A surface that mixes positive charge with exposed nonpolar groups poses a double problem for a binder, which must cover the nonpolar groups without leaving the charges stripped of water and unpaired. The site considered here, on an Smr domain-containing protein from Fusobacterium, is of this kind: a helix bearing arginine and lysine lies beside loops that present leucine, isoleucine, proline and tyrosine. The binder is a helical miniprotein of 91 residues. All structures, and all judgements of whether a replacement strengthens, weakens or maintains binding, come from computation and not from measurement.

The target sequence is: MYNEIDLHNLDFKLALNIFKRKYNKALKRKDKREILIIHGYGANKLGHTPILATNLRVFLSKNKDKLSYRLSINPGVTYVTPIFKLD

The starting design, which serves as the first running best, is: MQEKEQKKMLREIVADVKENLKILEKIKKTASPELRKQIIGYMEEFRANIGLMNSMLKAKGTHDDTLIYLIRDDGQEWMRLLYARAKKEAQ

This is the structural model for those sequences.
């Protein structure tokens, strides 16, 4: 079972704020289940850039001292294991 | 990382991703309908990453090293997941 956070079609800045809030809430409750982030895949038509998904994983990669993450065979989701509080 | 070194790495990753796309085209032909949908999704992501890296190659200056390493490492991990699933289906 996973804690699901649906962030698809959101602006990255908003999506990140929602993710941090729900992440820290789960950690405060001592809920150790993996968090399933639903972010989607593919690029916008102009840039062929996966803006939300890529930026979110960059954030996760920069915070490996506080969490771990793993990719899914489904390109539209990422799994996060919360360990320490995010700032 | 210096701009020259960064651009060399970007060109190498682009070449690797293009080769992965060729591999995925072959796997897609014999994949189950479910796996085929996943392969199509990854191919869209790989094409988007090539576009992003090409734009980095055209720009002056350096880009965030973490982004470049992420594109490389995520691409490798996605191929690993797809190979494992394709192998399981062939059993």
């Amino acid at each position: 079972m996973y804690n699901e956070i649906d962030l698809h079609n959101l602006d990255f800045k908003l999506a990140l704020n929602i993710f941090k809030r729900k992440y820290n809430k789960a950690l405060k409750r001592k809920d150790k289940r993996e968090i399933l982030i639903i972010h989607g895949y593919g690029a916008n038509k102009l840039g062929h850039t996966p803006i939300l998904a890529t930026n979110l994983r960059v954030f996760l990669s920069k915070n490996k001292d506080k969490l771990s993450y793993r990719l899914s065979i489904n390109p539209g989701v990422t799994y996060v294991t919360p360990i320490f509080k995010l700032d | 990382m210096q701009e020259k070194e960064q651009k060399k790495m970007l060109r190498e990753i682009v070449a690797d991703v293009k080769e992965n796309l060729k591999i995925l085209e072959k796997i897609k032909k014999t994949a189950s309908p479910e796996l085929r949908k996943q392969i199509i999704g990854y191919m869209e992501e790989f094409r988007a990453n090539i576009g992003l890296m090409n734009s980095m190659l055209k720009a002056k200056g350096t880009h965030d090293d973490t982004l470049i390493y992420l594109i490389r490492d995520d691409g490798q991990e996605w191929m690993r997941l797809l190979y494992a699933r394709a192998k399981k289906e062939a059993q």

The first candidate carries L70V, in the binder's third helix, where the leucine rests against R57 and V58 of the target helix. The replacement is predicted to improve binding and is carried forward. Valine keeps both partners, so the contacts alone do not explain the gain, though a shorter side chain may let the helices sit together more comfortably.

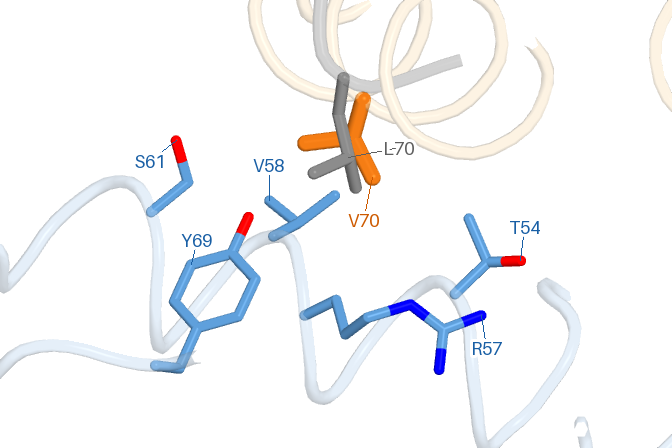
L70V is shown near target R57 and V58, with the old side chain in gray, the new one in orange and target residues in blue. These views use one predicted model apiece and draw its polar contacts as dashes; some don't hold up in repeat predictions, and the text doesn't count them.

One turn along, D74E lengthens an aspartate that forms a salt bridge with target R57 and lies against both that arginine and target L71. The result is a predicted loss, and aspartate stays. Glutamate preserves the salt bridge but gives up the close packing, which suggests that the length of the acid matters as well as its charge.

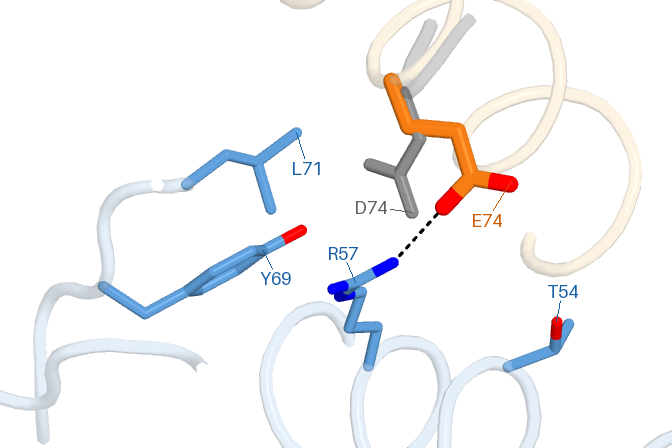
D74E is shown with target R57, Y69 and L71.

I71K replaces a third-helix isoleucine that only grazes target T54. It is predicted to destabilize the complex severely and is set aside. The variant cannot be placed reliably on the target, so its contacts are unknown. One possibility is that a new positive charge is poorly tolerated so near the target's basic helix.

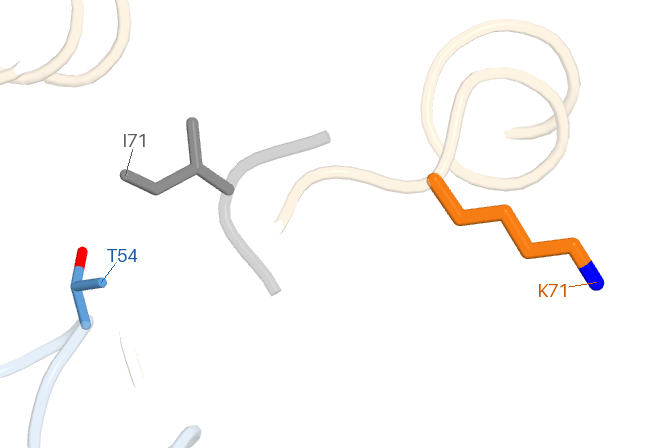
I71K is shown beside target T54, with the variant laid onto the earlier design's pose.

In D74N, the aspartate that pairs with target R57 and touches target L71 becomes a neutral amide. A large predicted loss follows, and the running best is unchanged. No dependable binding arrangement emerges. Since asparagine is nearly the same shape as aspartate, the likeliest cause is loss of the ion pair with nothing to compensate.

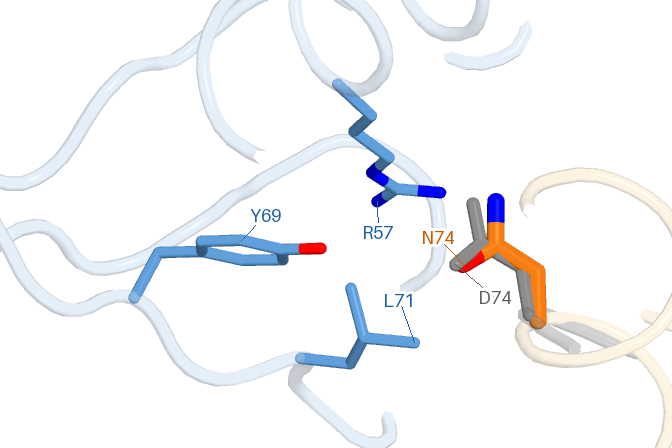
D74N is shown with target R57, Y69 and L71.

D74W puts a large aromatic ring in place of the same aspartate, next to target R57 and L71. This is predicted to impair binding and is not kept. Tryptophan lies against target R57, Y69 and L71 but cannot form the salt bridge. Its broad surface may partly make up for the missing charge, which would explain why it fares less badly than asparagine.

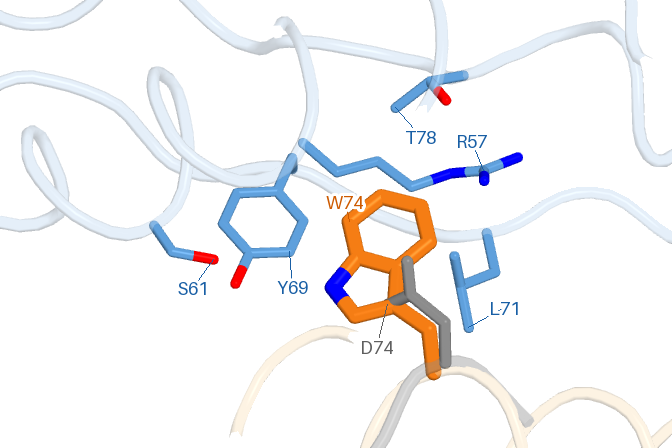
D74W is shown among target R57, S61, Y69 and L71.

V70Y exchanges the valine that meets target R57 and V58 for tyrosine. The replacement is predicted to be very harmful, so valine remains. The modelling finds no convincing placement for this candidate. Taken with the preference for valine over leucine, the result suggests a confined space in which a ring would force the helices apart.

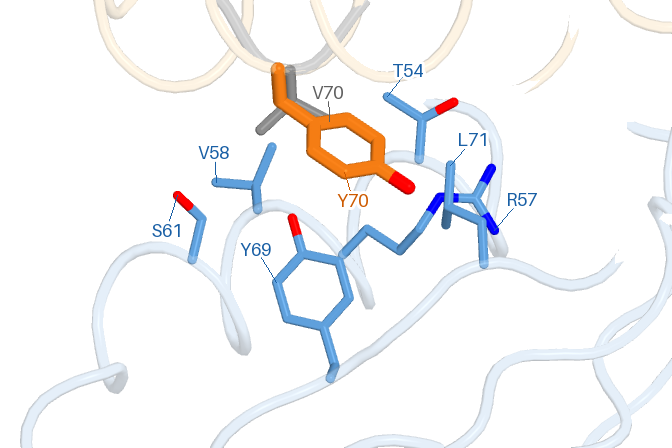
V70Y is shown near target R57 and V58, with the variant laid onto the earlier design's pose.

In the binder's second helix, E44D shortens a glutamate that leans on target Y41. Predicted binding is essentially unchanged, and the replacement is not adopted. Aspartate loses the tyrosine contact and only brushes target G42, so the glutamate's contact probably contributes little.

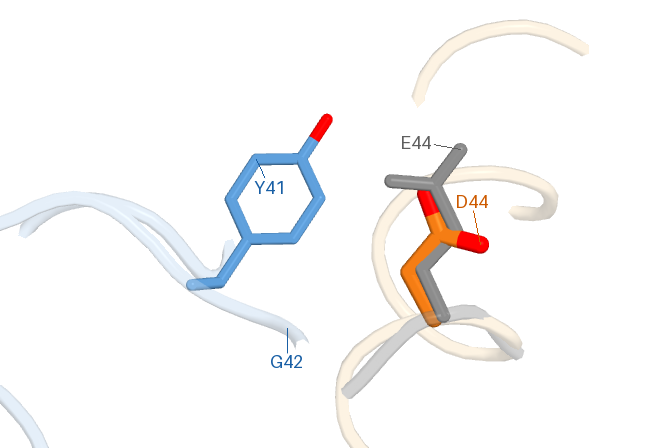
E44D is shown with target Y41 and G42.

Q38N shortens a second-helix glutamine that makes only glancing contact with the target loop at I73, N74 and P75. It brings a predicted gain and joins L70V in the running best. Asparagine settles against target I73 and P75, while binder W78 acquires a hydrogen bond to the backbone of target S72 and a contact with P75. The smaller amide seems to let this loop fit more closely against both binder helices.

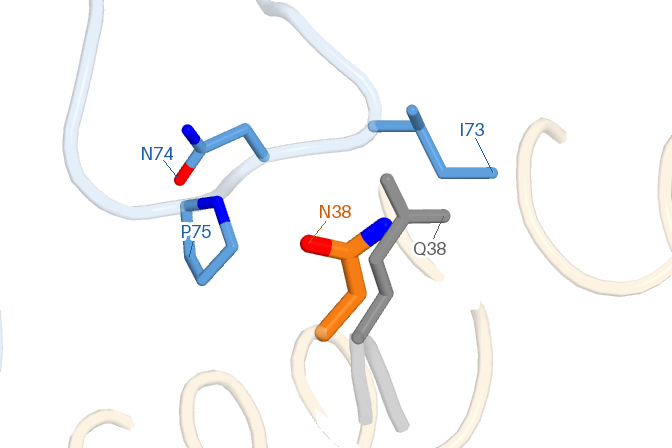
Q38N is shown with target I73, N74 and P75.

E44S removes both charge and bulk from the glutamate beside target Y41. It is predicted to be harmless but offers no advantage, and glutamate is retained. Serine merely skims target G42 and A43. Apparently the interface does not depend on a negative charge here.

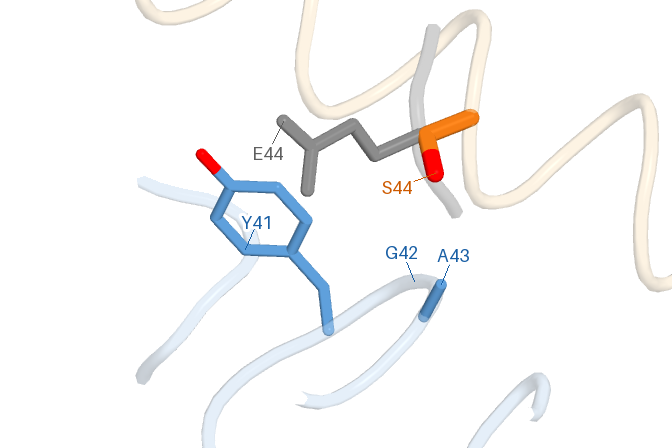
E44S is shown with target Y41, G42 and A43.

G41W installs tryptophan at a second-helix glycine that scarcely reaches target Y41 and P75. The candidate is predicted to destabilize the complex and is dropped. The indole forms a hydrogen bond to target Y41 and presses on Y41, N74 and P75, but binder E45 loses its own contact with that tyrosine. The ring may disturb its neighbours enough to outweigh what it adds, so a richer set of contacts need not mean a better design.

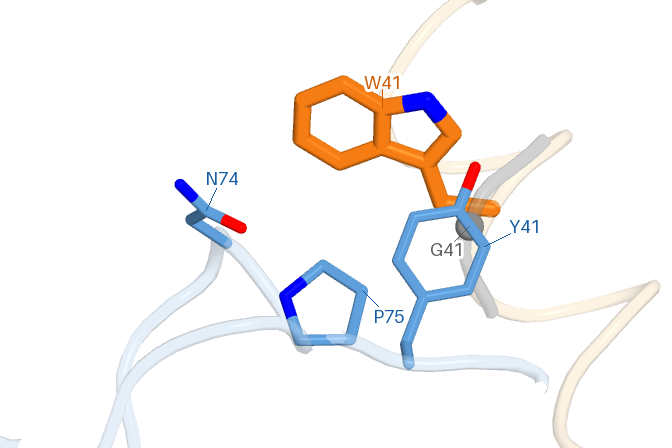
G41W is shown with target Y41, N74 and P75.

W78D replaces the third-helix tryptophan that touches target R57, L71 and P75 and is hydrogen-bonded to the backbone of target S72. The outcome is a predicted loss, and tryptophan stays. The modelled binder moves to a different position, where the aspartate forms salt bridges with target K25 and R29. This shift suggests that the tryptophan helps hold the binder at the original site, a role that a small acid cannot fill.

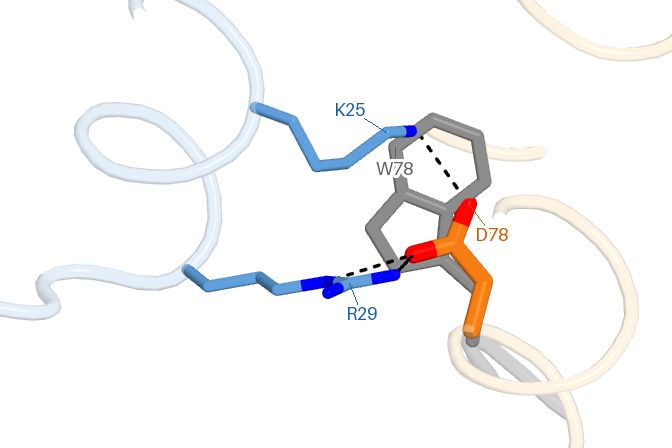
W78D is shown with target K25 and R29, with the old binder laid onto the new pose.

With E44I, the glutamate against target Y41 gives way to a branched hydrocarbon. This is predicted to stabilize the complex and is carried forward with L70V and Q38N. Isoleucine keeps the tyrosine contact, binder E45 loses it, and binder L81 gains one with target S72. Since aspartate and serine make no difference, the benefit probably comes from giving the aromatic ring a nonpolar partner and not simply from removing the charge.

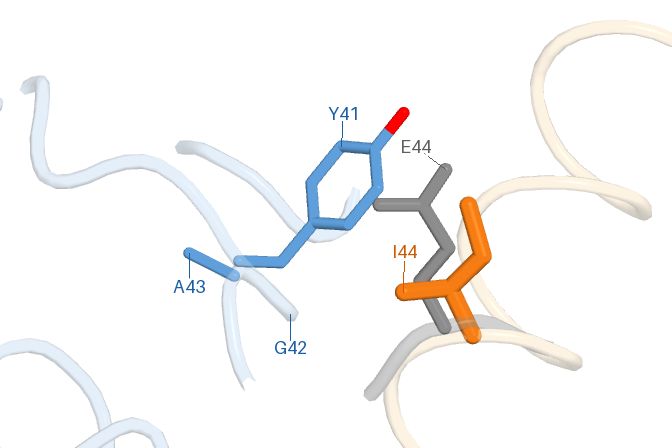
E44I is shown with target Y41, G42 and A43.

Y42G removes the side chain of a second-helix tyrosine that covers target I73 and P75 and forms a hydrogen bond to the I73 backbone. The replacement is predicted to be helpful and enters the running best. Glycine itself hardly meets target P75, but the surrounding contacts rearrange: binder L35, N38 and E45 gain packing against target I73, P75 and I51, respectively. Binder W78 gives up target R57 and L71 and its hydrogen bond to S72. A plausible reading is that the tyrosine, despite its own interactions, keeps the rest of its helix from fitting closely.

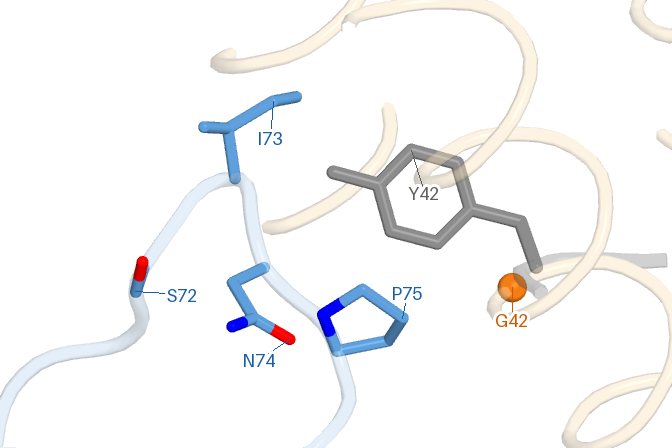
Y42G is shown with target S72, I73, N74 and P75.

L67D introduces an acid in the third helix, where leucine contacts target P50 and V58. It is predicted to impair binding, and leucine is kept. Aspartate still touches V58 and forms a salt bridge with target K62, and binder I71 now meets target T54. However, the P50 contact disappears, binder L52 leaves target H48 and T49, and binder E45 leaves target I51. The new ion pair appears not to repay the packing lost across both binder helices.

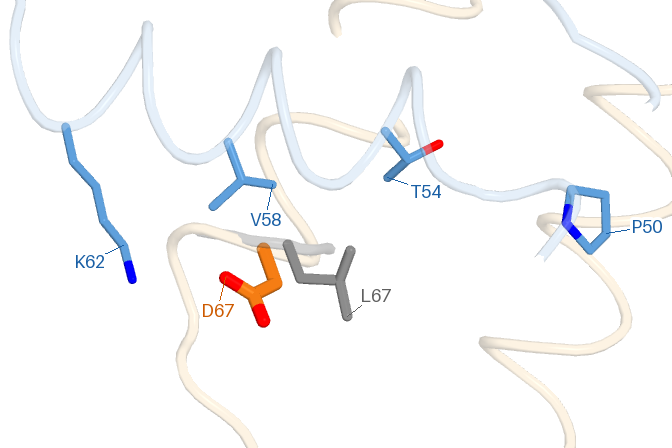
L67D is shown with target P50, T54, V58 and K62.

E77K reverses the charge of a third-helix glutamate that rests on target L71. The predicted effect is neutral, and the running best keeps glutamate. Lysine loses that contact and comes near the similarly charged K64 of the target. Its tolerance may reflect an exposed position where water screens the repulsion.

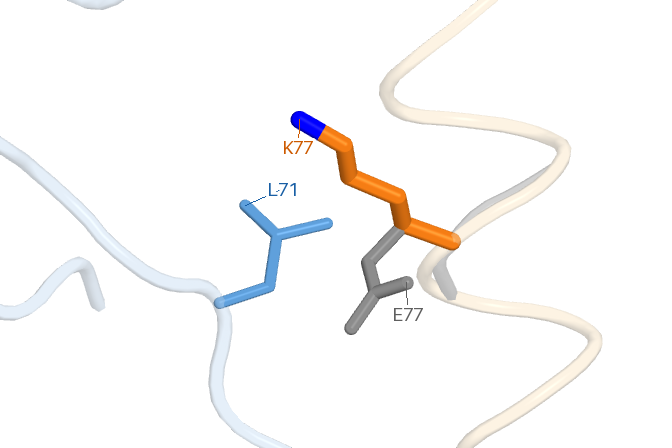
E77K is shown beside target L71.

G41M places a flexible nonpolar chain at the glycine that lies just within reach of target Y41 and P75. There is neither a predicted gain nor a predicted loss, so glycine remains. Methionine contacts both residues and binder W78 reaches target P75, but binder N49 loses its hydrogen bond to target T54. These changes may cancel, with methionine bending to fit where the rigid tryptophan ring cannot.

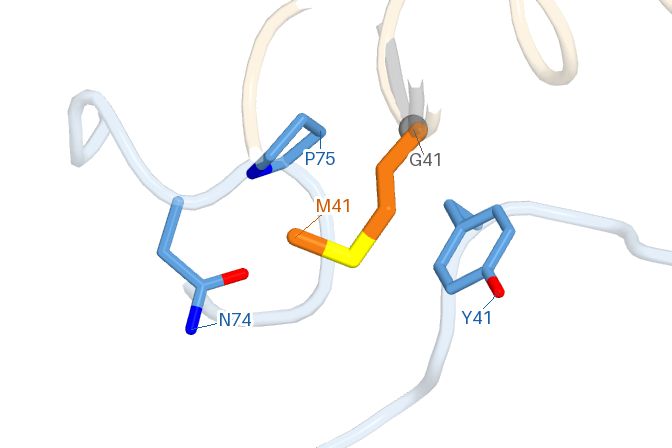
G41M is shown with target Y41, N74 and P75.

The best design overall combines Q38N, Y42G, E44I and L70V. It shows a large predicted gain over the starting design, and its interface is modelled with confidence.

Its sequence is: MQEKEQKKMLREIVADVKENLKILEKIKKTASPELRKNIIGGMIEFRANIGLMNSMLKAKGTHDDTLIYVIRDDGQEWMRLLYARAKKEAQ

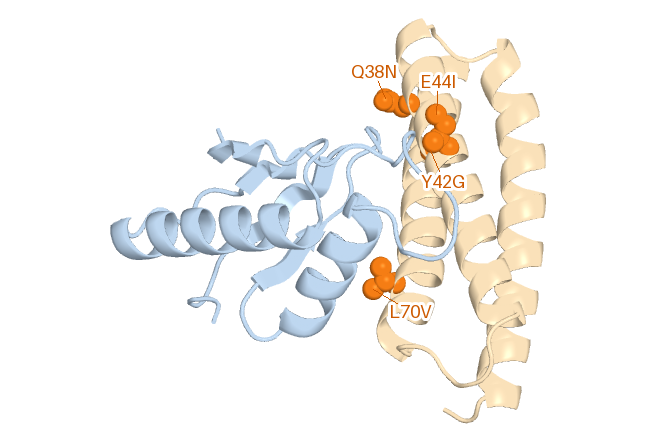
The whole final complex is shown with the target in pale blue, the binder in pale orange and the side chains that differ from the start as orange spheres.

Against the target helix, the predictions favor a short acid flanked by closely fitting nonpolar residues. Binder D74 pairs with target R57 and forms a hydrogen bond to target Y69, and it outperforms glutamate, asparagine and tryptophan. Binder position 70 does best with a compact valine against target R57 and V58, and position 67 with leucine against target P50 and V58. The final model also has salt bridges from binder E45 to target R57 and from binder D64 to target K62, though no candidate tests them.

Against the target loops, the predictions favor nonpolar cover without crowding. Binder L35, W78 and L82 gather around target I73, with W78 also hydrogen-bonded to its backbone, while binder L81 covers target L71 and binder L52 covers target H48 to P50. On the binder's second helix, a short amide is preferred at 38, glycine at 42 and isoleucine at 44, facing target Y41. The features to avoid in the binder are large rings at 41, 42 and 70, lysine at 71, and acids in place of L67 or W78, even where they create new salt bridges.